The target is a bacterial DUF3859 domain-containing protein.

Target sequence: MKYLHSGYILFCENTERSDDGMLNLQGIFDVFVVKELPFHSSCSWVIGFGTPYERRQYKGTVTIESPDGVEVYRGEFSANDPNDIYKGHHVFKPDITLEKEGMWAVKVTLRNWKDENMWDFERKFWCMLEPTNHPDP

Starting minibinder sequence: MIEERYIMRDYDEDGNLVEVKIEKEGNTATVTFPDGEKVSLDVDARLQFPLIELDGNILTIDIRTSDGKRFRLTYNLRTGSLEVEELS

The two are predicted to dock like this:
């Protein structure tokens, strides 16, 4: 049997589920451009994983690290839930503060039903201050 | 430094764990196959939606970038034969 694997990490301003359970992403962005530091994140973080049919649930761990390598967030989630036919995303809003400019990291590990580490995803992302010299008309 | 890393594992038809790694640094994406062979791709943008499919001994990897390029790699785990195609 073919087994399709995929993984992605997205940032967006908001998410909504429609009445049929489909996930809508609003305002996808790649860089945290902020007006001041510290910045308290209120956006949605989306972990997507495409798997073929699987009867057993995977377990996921997401961590977020500062440019200095300090872990500022750790969360656990379930993937491929057999009781949720729309399961293919973990959407969360981490209660974190981006305290400095620089290259941050988000890391995701997925473990199978035997607790074996099957997937590792890592995405670096920038946090930077918005330029202050904006001329007004 | 490595900007994006994707490591995906699956069992082949003999029950052996195989691993594929895709790493992006600057304008280079490097794919490491289960036998340690590596291929480098010239990429100008962030990787999106890497897909890995294992069907028997044939490993297929689709790599997209945020600027719309798409690469397909087909690797035979038994023979070590590799084909690389830029789809656009």
């Amino acid at each position: 049997m073919k087994y399709l694997h995929s993984g992605y990490i997205l940032f967006c301003e908001n998410t909504e589920r429609s009445d049929d359970g489909m996930l809508n992403l609003q305002g996808i962005f790649d860089v945290f451009v902020v007006k001041e530091l510290p910045f308290h994140s209120s956006c949605s973080w989306v972990i997507g994983f495409g798997t073929p049919y699987e009867r057993r649930q995977y377990k996921g761990t997401v961590t977020i690290e500062s440019p200095d390598g300090v872990e500022v967030y750790r969360g656990e989630f379930s993937a491929n839930d057999p009781n949720d036919i729309y399961k293919g995303h973990h959407v969360f809003k981490p209660d974190i503060t981006l305290e400095k400019e620089g290259m941050w990291a988000v890391k995701v590990t997925l473990r199978n039903w035997k607790d074996e580490n099957m997937w590792d995803f890592e995405r670096k992302f920038w946090c930077m201050l918005e330029p202050t010299n904006h001329p007004d008309p | 430094m490595i900007e994006e890393r994707y490591i995906m594992r699956d069992y082949d038809e003999d029950g052996n764990l195989v691993e594929v790694k895709i790493e992006k640094e600057g304008n280079t994406a490097t794919v490491t196959f289960p036998d340690g062979e590596k291929v480098s791709l010239d990429v100008d943008a962030r990787l999106q939606f890497p897909l890995i499919e294992l069907d028997g001994n044939i490993l297929t990897i689709d790599i997209r970038t945020s600027d719309g390029k798409r690469f397909r790699l087909t690797y035979n785990l038994r023979t070590g034969s590799l084909e690389v195609e830029e789809l656009s």

Every structure and every effect on binding described here comes from computation, not from an experiment.

## Step 1: R9M/L51M

Arg9, in the binder's first strand, pairs its backbone with target Met118, rests against that residue, hydrogen-bonds to the backbone of target Asn117 and forms a salt bridge with target Asp120. Binder Leu51, in the fifth strand, leans on target Leu4.

Changing both to methionine is predicted to be very harmful, and no reliable complex emerges. Losing the salt bridge is a plausible cause, though either mutation could contribute. The starting design remains the parent sequence, on which the next step builds.

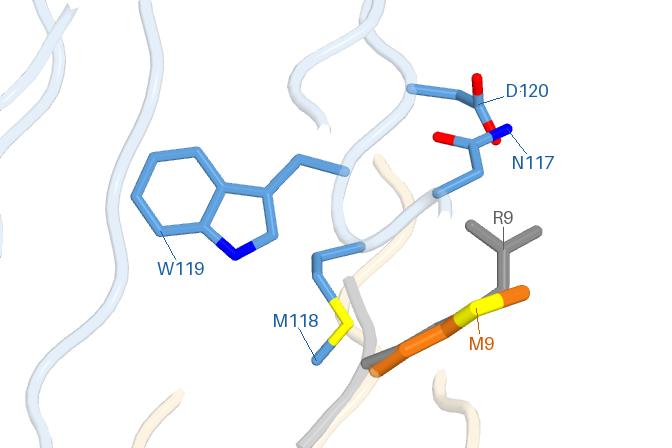
R9M laid onto the earlier design's pose, with the old side chain in gray, the new one in orange and target Asn117, Met118, Trp119 and Asp120 in blue. Each close-up shows one of several predicted models, with close polar atoms joined by dashes; only those that persist from model to model count as bonds in the text.

## Step 2: D55N

Binder Asp55 lies in the fifth strand, against target Lys2. Swapping it for asparagine, similar in shape but uncharged, is predicted to be harmless, with no gain to carry forward.

Asn55 only brushes target Met1, while binder Ile52 picks up a contact with target Trp119. The negative charge at position 55 seems dispensable.

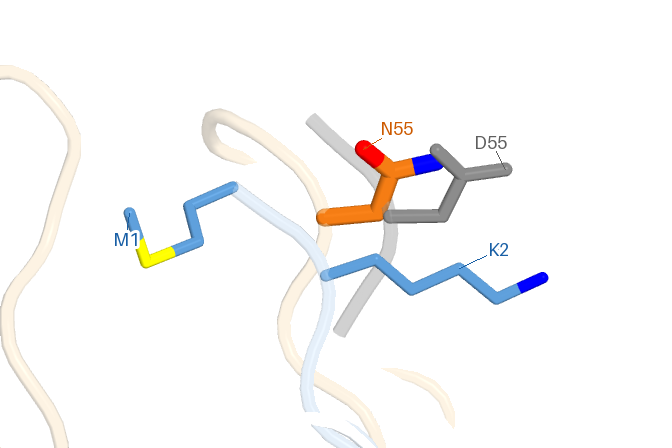
D55N beside target Met1 and Lys2.

## Step 3: R5P/F49A

In the binder's first strand, Arg5 holds target Glu122 through both backbone pairing and a salt bridge. Binder Phe49 reaches from a loop to target Tyr8. Proline and alanine at these positions are predicted to be severely harmful.

The binder can no longer be placed with confidence. Proline lacks the backbone NH used in strand pairing, and alanine removes an aromatic surface, so either could be responsible.

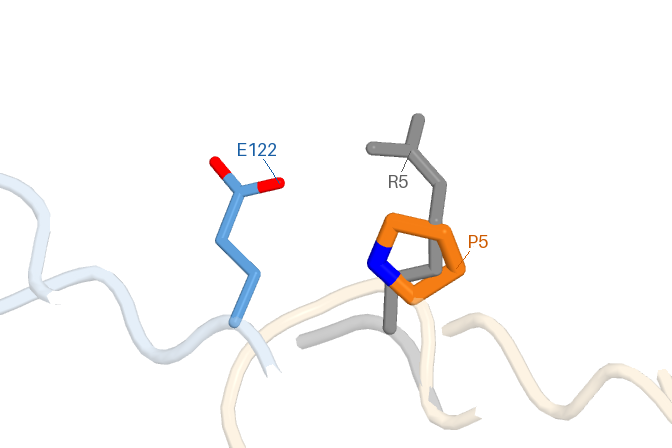
R5P laid onto the earlier design's pose, with target Glu122.

## Step 4: Y11K/L17Y

The binder's first-strand Tyr11 hydrogen-bonds to target Glu116 and lies against target Met118, which its second-strand Leu17 just grazes. This pair of mutations is predicted to be harmful.

Lys11 forms a salt bridge with target Glu116 but also approaches target Lys114. Tyr17 takes up much of the old tyrosine's role with target Glu116 and Met118. Repulsion between the lysines may outweigh these gains.

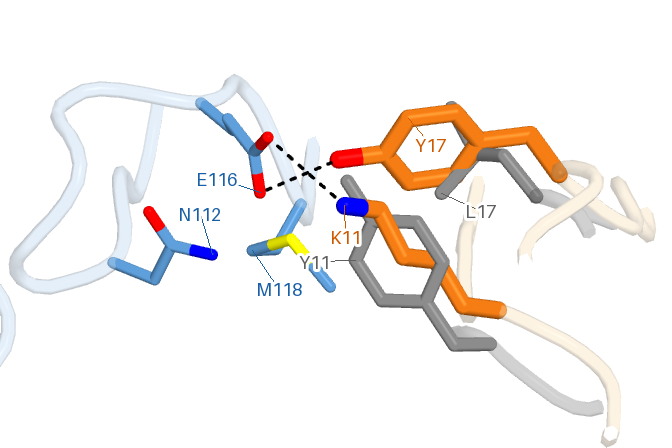
Y11K/L17Y with target Asn112, Glu116 and Met118.

## Step 5: I52V/E53M

Both mutations fall in the binder's fifth strand, where Ile52 pairs its backbone with target His5 and Glu53 lies along target Lys2, forming a salt bridge. The change is predicted to be helpful, and the variant becomes the parent sequence.

Val52 keeps the backbone pairing, and Met53 still lies against target Lys2, without the salt bridge. Nonpolar contact may serve better here than a charge pair, although the smaller valine could also be the source of the gain.

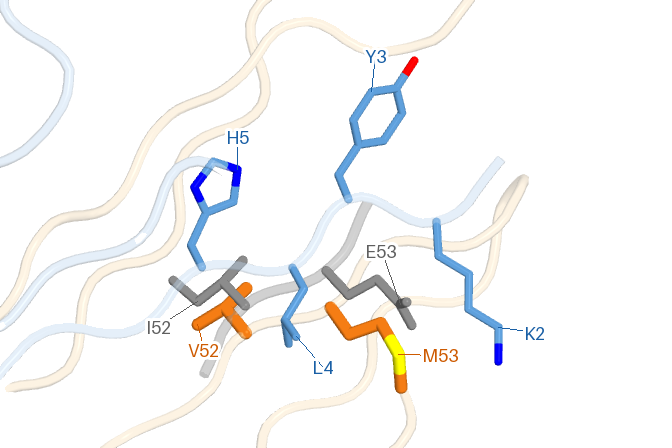
I52V/E53M alongside target Lys2, Tyr3, Leu4 and His5.

## Step 6: E4R/D10G

Back in the binder's first strand, Glu4 lightly touches target Glu122 and Arg123, while Asp10 sits against target His5 and hydrogen-bonds to it. Together, the replacements are predicted to be very harmful.

No dependable arrangement of the chains results. Glycine removes the side chain that meets target His5 and may loosen the strand, while arginine could be repelled by target Arg123.

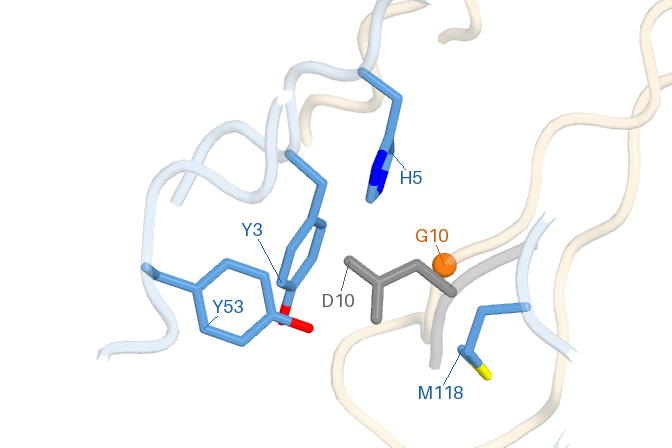
D10G laid onto the earlier design's pose, with target Tyr3, His5, Tyr53 and Met118.

## Step 7: R9H/L54V

Binder Arg9 contacts target Met118 and makes its salt bridge to target Asp120. Binder Leu54, in the fifth strand, rests on target Tyr3 and pairs with its backbone. Shortening both side chains is predicted to be strongly harmful.

His9 keeps its backbone pairing and touches target Asn117, Met118 and Trp119, but offers target Asp120 only a hydrogen bond. Val54 retains just its backbone link, and binder Ile7 and Tyr11 lose contacts too. Weaker charge attraction and thinner packing may both matter.

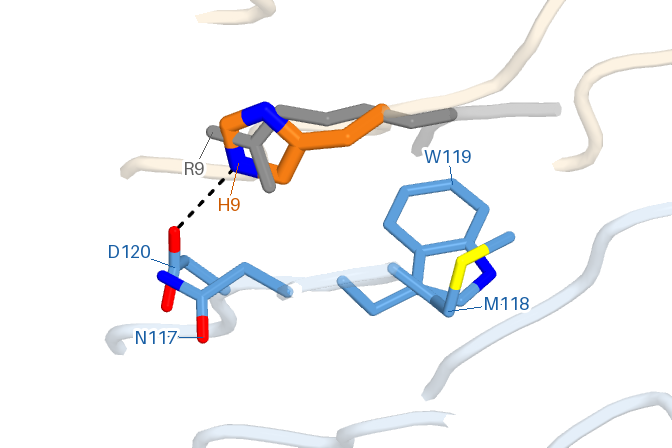
R9H with target Asn117, Met118, Trp119 and Asp120.

## Step 8: I7Y

Ile7, in the binder's first strand, pairs its backbone with target Asp120 and also nestles against it. A tyrosine here is predicted to be harmful.

The backbone pairing survives, but the packing goes, and binder Tyr11 loses its hold on target Glu116 and Met118. Perhaps the large ring shifts the strand enough to disturb contacts farther along.

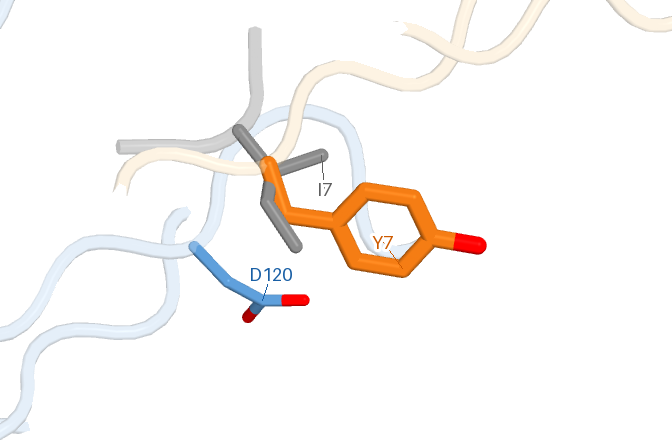
I7Y next to target Asp120.

## Step 9: L51Y

In the current parent sequence, binder Leu51 only skims target Leu4, His5 and Ser6. Enlarging it to tyrosine is predicted to be harmless but no improvement, so leucine stays.

Tyr51 makes fuller contact with target Leu4 and Ser6. There appears to be room for a ring, but the added contact brings no evident benefit.

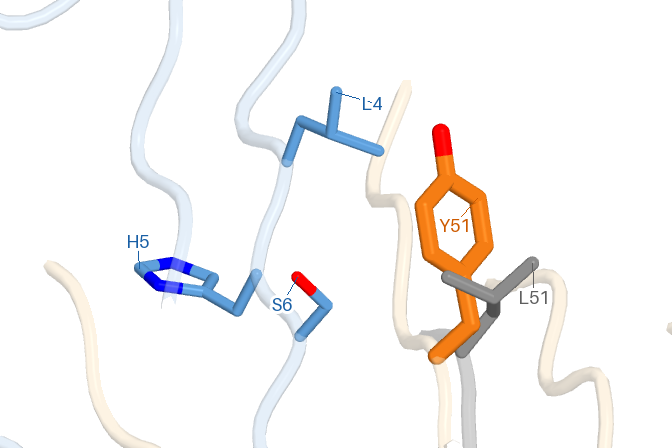
L51Y near target Leu4, His5 and Ser6.

## Step 10: I2M/D10M

Ile2, in the binder's opening loop, makes a backbone hydrogen bond to target Lys124, and binder Asp10 engages target His5. Methionine at both sites is predicted to be harmful.

Met2 settles against target Glu122, and binder Arg5 and Leu17 gain some packing. Met10, however, gives up target His5 and only grazes target Met118. The lost hydrogen bond to the histidine is a likely cost, though this step does not isolate it.

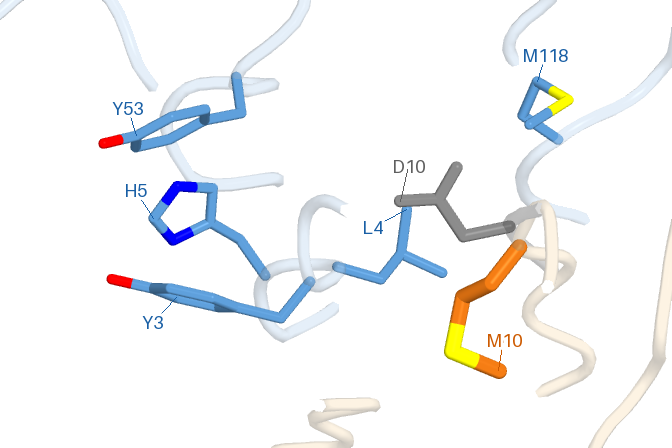
D10M with target Tyr3, Leu4, His5, Tyr53 and Met118.

## Step 11: E4S/L51Y

Both original binder residues make only light contact, Glu4 with target Glu122 and Arg123, and Leu51 with target Leu4, His5 and Ser6. The combination is predicted to be harmful.

Tyr51 sits much as it does in step 9, where it is tolerated alone, which points to E4S. Ser4 no longer reaches target Arg123, and binder Tyr11 slips off target Met118. The glutamate may supply a useful attraction to that arginine even without a salt bridge.

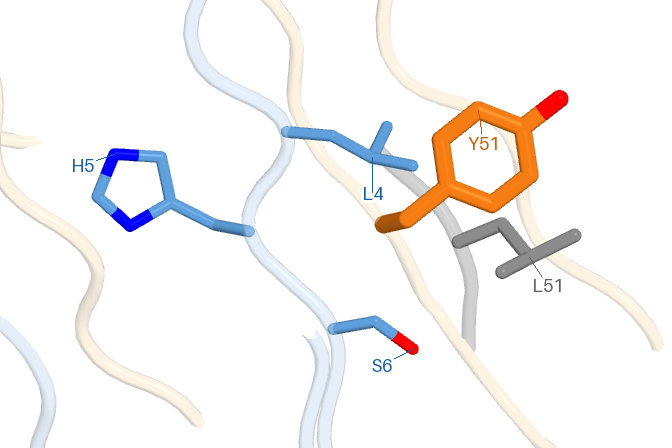
L51Y in the double mutant, with target Leu4, His5 and Ser6.

## Step 12: R9Q/P50Y

This step replaces binder Arg9, the partner of target Met118 and Asp120, along with binder Pro50, a loop residue that brushes target His5, Ser6 and Gly7. It is predicted to be highly harmful.

The binder's position becomes too uncertain to read contacts from. Glutamine cannot form the salt bridge, and each replacement of Arg9 so far fares badly, but always with a second mutation. Here, losing proline could also reshape the loop.

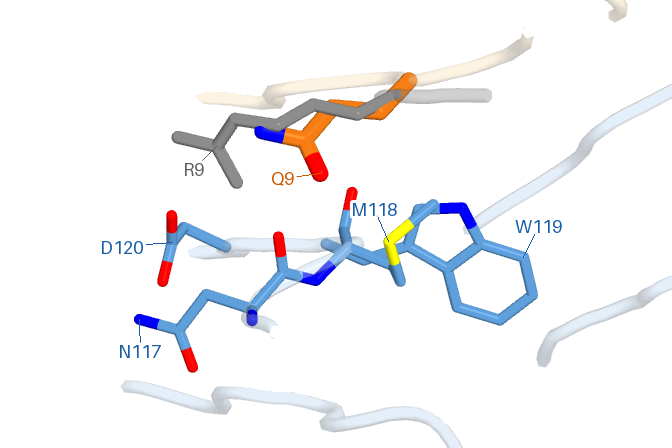
R9Q laid onto the earlier design's pose, with target Asn117, Met118, Trp119 and Asp120.

## Step 13: D44K

Asp44 sits in a binder loop and makes no consistent contact with the target. Reversing its charge is predicted to be helpful, and D44K joins I52V/E53M in the parent sequence.

Lys44 has no lasting target partner either, but the interface shifts elsewhere. Binder Met8 trades target Trp119 for target Leu4, binder Arg9 takes over from Val52 in pairing with the backbone of target His5, and binder Asp10 reaches target Lys2. The effect seems indirect, and the contacts do not reveal how it arises.

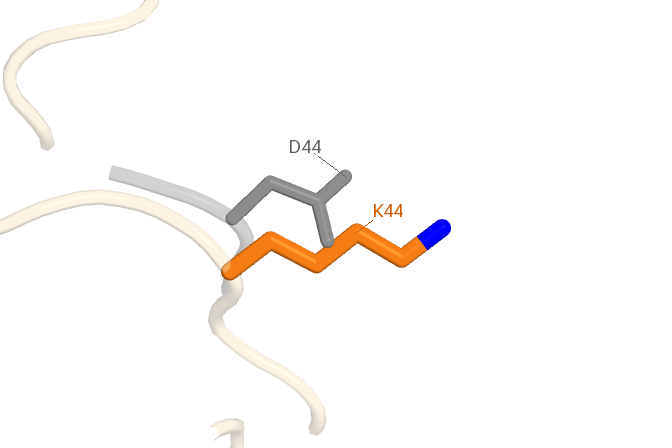
D44K, with no target residue close enough to be drawn.

## Step 14: Y6F/R46A

Tyr6, in the binder's first strand, rests against target Phe121. Binder Arg46, in a loop, forms a salt bridge with target Asp30 while lying against the like-charged target Arg123. Trimming both is predicted to be very harmful.

Phe6 still meets target Phe121, but Ala46 has no stable partner, and the new contacts of binder Met8 and Arg9 disappear. The missing salt bridge is a natural suspect, though the tyrosine hydroxyl may matter too.

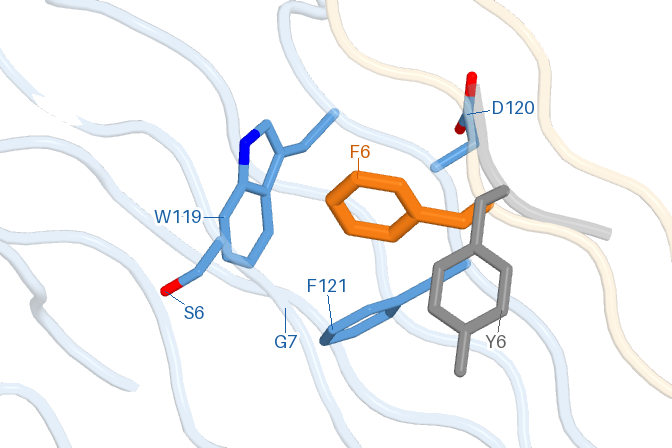
Y6F among target Ser6, Gly7, Trp119, Asp120 and Phe121.

## Step 15: F49S/D55I

Binder Phe49 now spans target Ser6, Gly7 and Tyr8, and binder Asp55 touches target Met1. These mutations are predicted to be severely harmful.

Ile55 keeps its contact, but Ser49 reaches only target Tyr8. Backbone hydrogen bonds from binder Arg9 to target His5 and binder Pro50 to target Ser6 vanish, while binder Val52 regains its old pairing. Serine is probably too small to cover this patch, although a cost from isoleucine cannot be excluded.

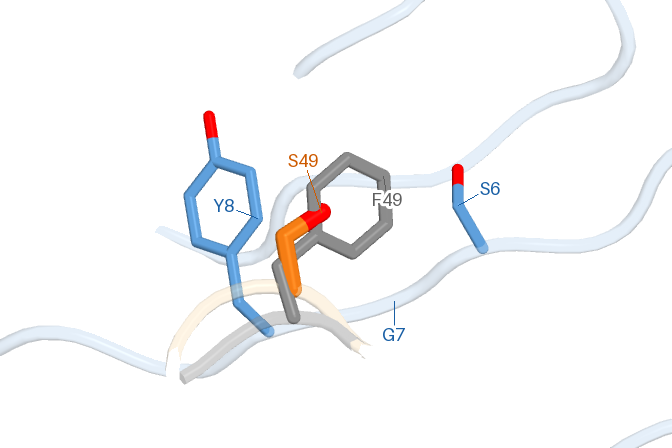
F49S with target Ser6, Gly7 and Tyr8.

## Step 16: Y6Q/F49M

Two aromatic binder residues give way to flexible ones: Tyr6, which touches target Phe121, and Phe49, which covers target Ser6, Gly7 and Tyr8. The exchange is predicted to be helpful, and both mutations enter the parent sequence.

Gln6 fits against target Ser6, Trp119 and Phe121, hydrogen-bonding to that tryptophan and to the backbone of target Gly7. Met49 covers the same residues as phenylalanine. Elsewhere, binder Glu4 and Asp10 gain contacts while binder Met1, Ile7 and Arg9 lose some. Glutamine's bridging of two target segments is an appealing explanation, but neither mutation is tested alone.

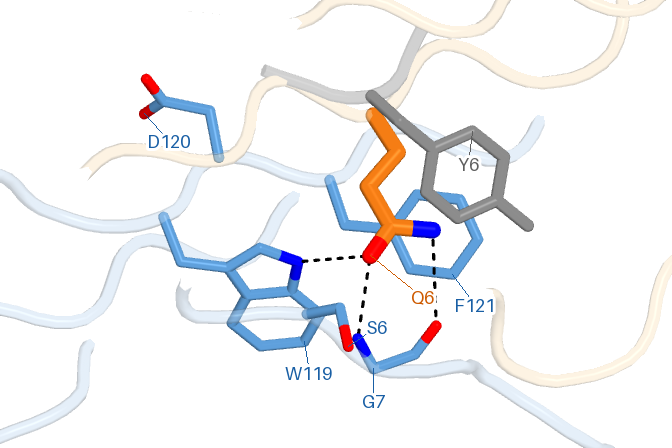
Y6Q among target Ser6, Gly7, Trp119, Asp120 and Phe121.

## Step 17: Q6F/Y11V

Binder Gln6 hydrogen-bonds to target Gly7 and Trp119. Binder Tyr11 lies against target Glu116 and Met118, hydrogen-bonding to the former and, through its backbone, to target Lys2. Making both positions nonpolar is predicted to be very harmful.

The modelling yields no trustworthy complex. Neither new side chain can form those polar links, and valine has much less reach than tyrosine, so the strand may lose its grip at both sites.

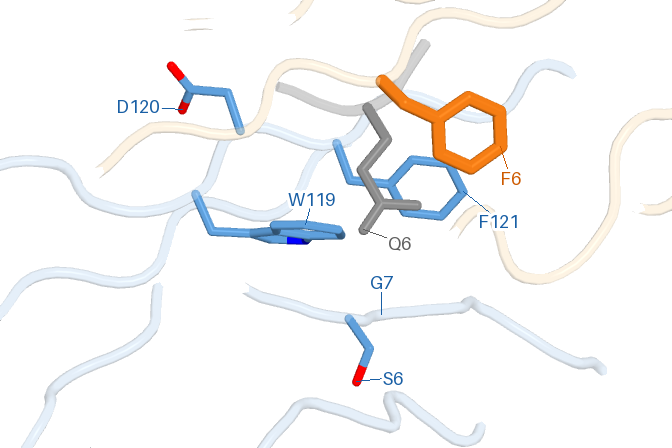
Q6F with target Ser6, Gly7, Trp119, Asp120 and Phe121.

## Step 18: I2M/E3I

Binder Ile2 lightly touches target Lys124, and binder Glu3, in the first strand, pairs with that residue's backbone. Replacing them is predicted to be harmless but of no benefit, leaving the parent sequence unchanged.

Met2 grazes target Glu122 and Lys124, and Ile3 preserves the pairing, though binder Arg9 loses its backbone pairing with target His5. Position 3 seems to work mainly through its backbone.

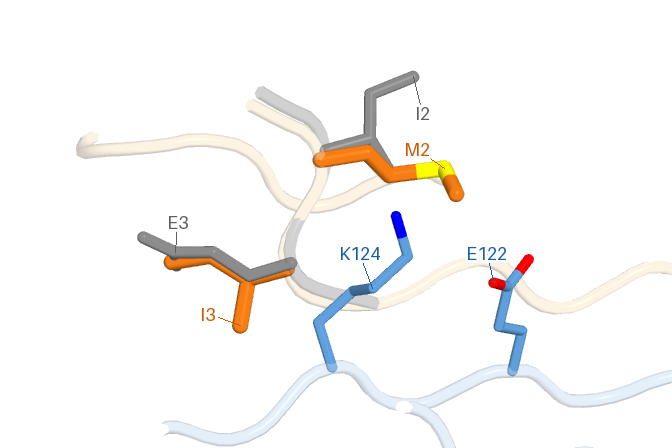
I2M/E3I beside target Glu122 and Lys124.

## The resulting design

The best design carries Y6Q/D44K/F49M/I52V/E53M. It is predicted to bind far better than the starting sequence, with a confidently modelled interface.

Final sequence: MIEERQIMRDYDEDGNLVEVKIEKEGNTATVTFPDGEKVSLDVKARLQMPLVMLDGNILTIDIRTSDGKRFRLTYNLRTGSLEVEELS

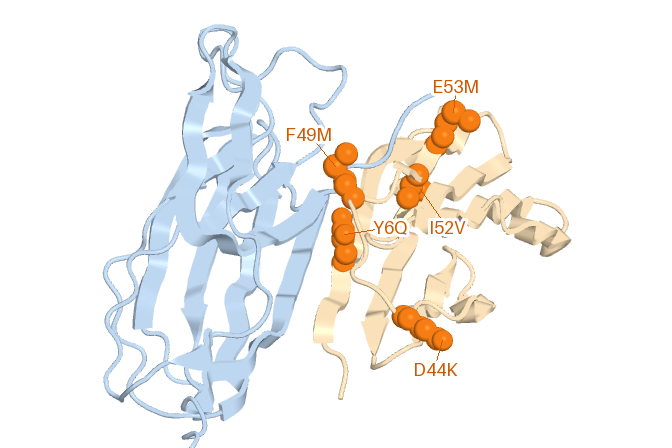
The whole final complex, with the target in pale blue, the binder in pale orange and the side chains that differ from the start as orange spheres.

## What this target wants

The predictions favor a binder built around backbone pairing. Binder positions 3, 5, 7 and 9 pair with target Lys124, Glu122, Asp120 and Met118, respectively. Binder positions 9, 11, 50, 52 and 54 use their backbones to hold the target's N-terminal stretch.

Along the binder's first strand, the favored side chains are largely polar: Arg5 for target Glu122, Gln6 for target Gly7 and Trp119, Arg9 for target Asp120, Asp10 for target Lys2 and His5, and Tyr11 for target Glu116 and Met118. Glutamate is preferred to serine at position 4, and isoleucine to tyrosine at 7.

Beyond that strand, the predictions favor binder Arg46 opposite target Asp30, a sizeable nonpolar residue at 49 over target Ser6 to Tyr8, and binder Val52 and Met53 along the target's N terminus. Lysine at binder position 44 is favored despite lacking a direct partner, while positions 2, 3, 51 and 55 tolerate some change.

The changes to avoid are proline or glycine in the first strand, loss of Arg9 or Arg46, small residues at 49, and side chains that give up the hydrogen bonds at 6, 10 and 11. Most of these warnings come from paired mutations, so each position's share remains an inference.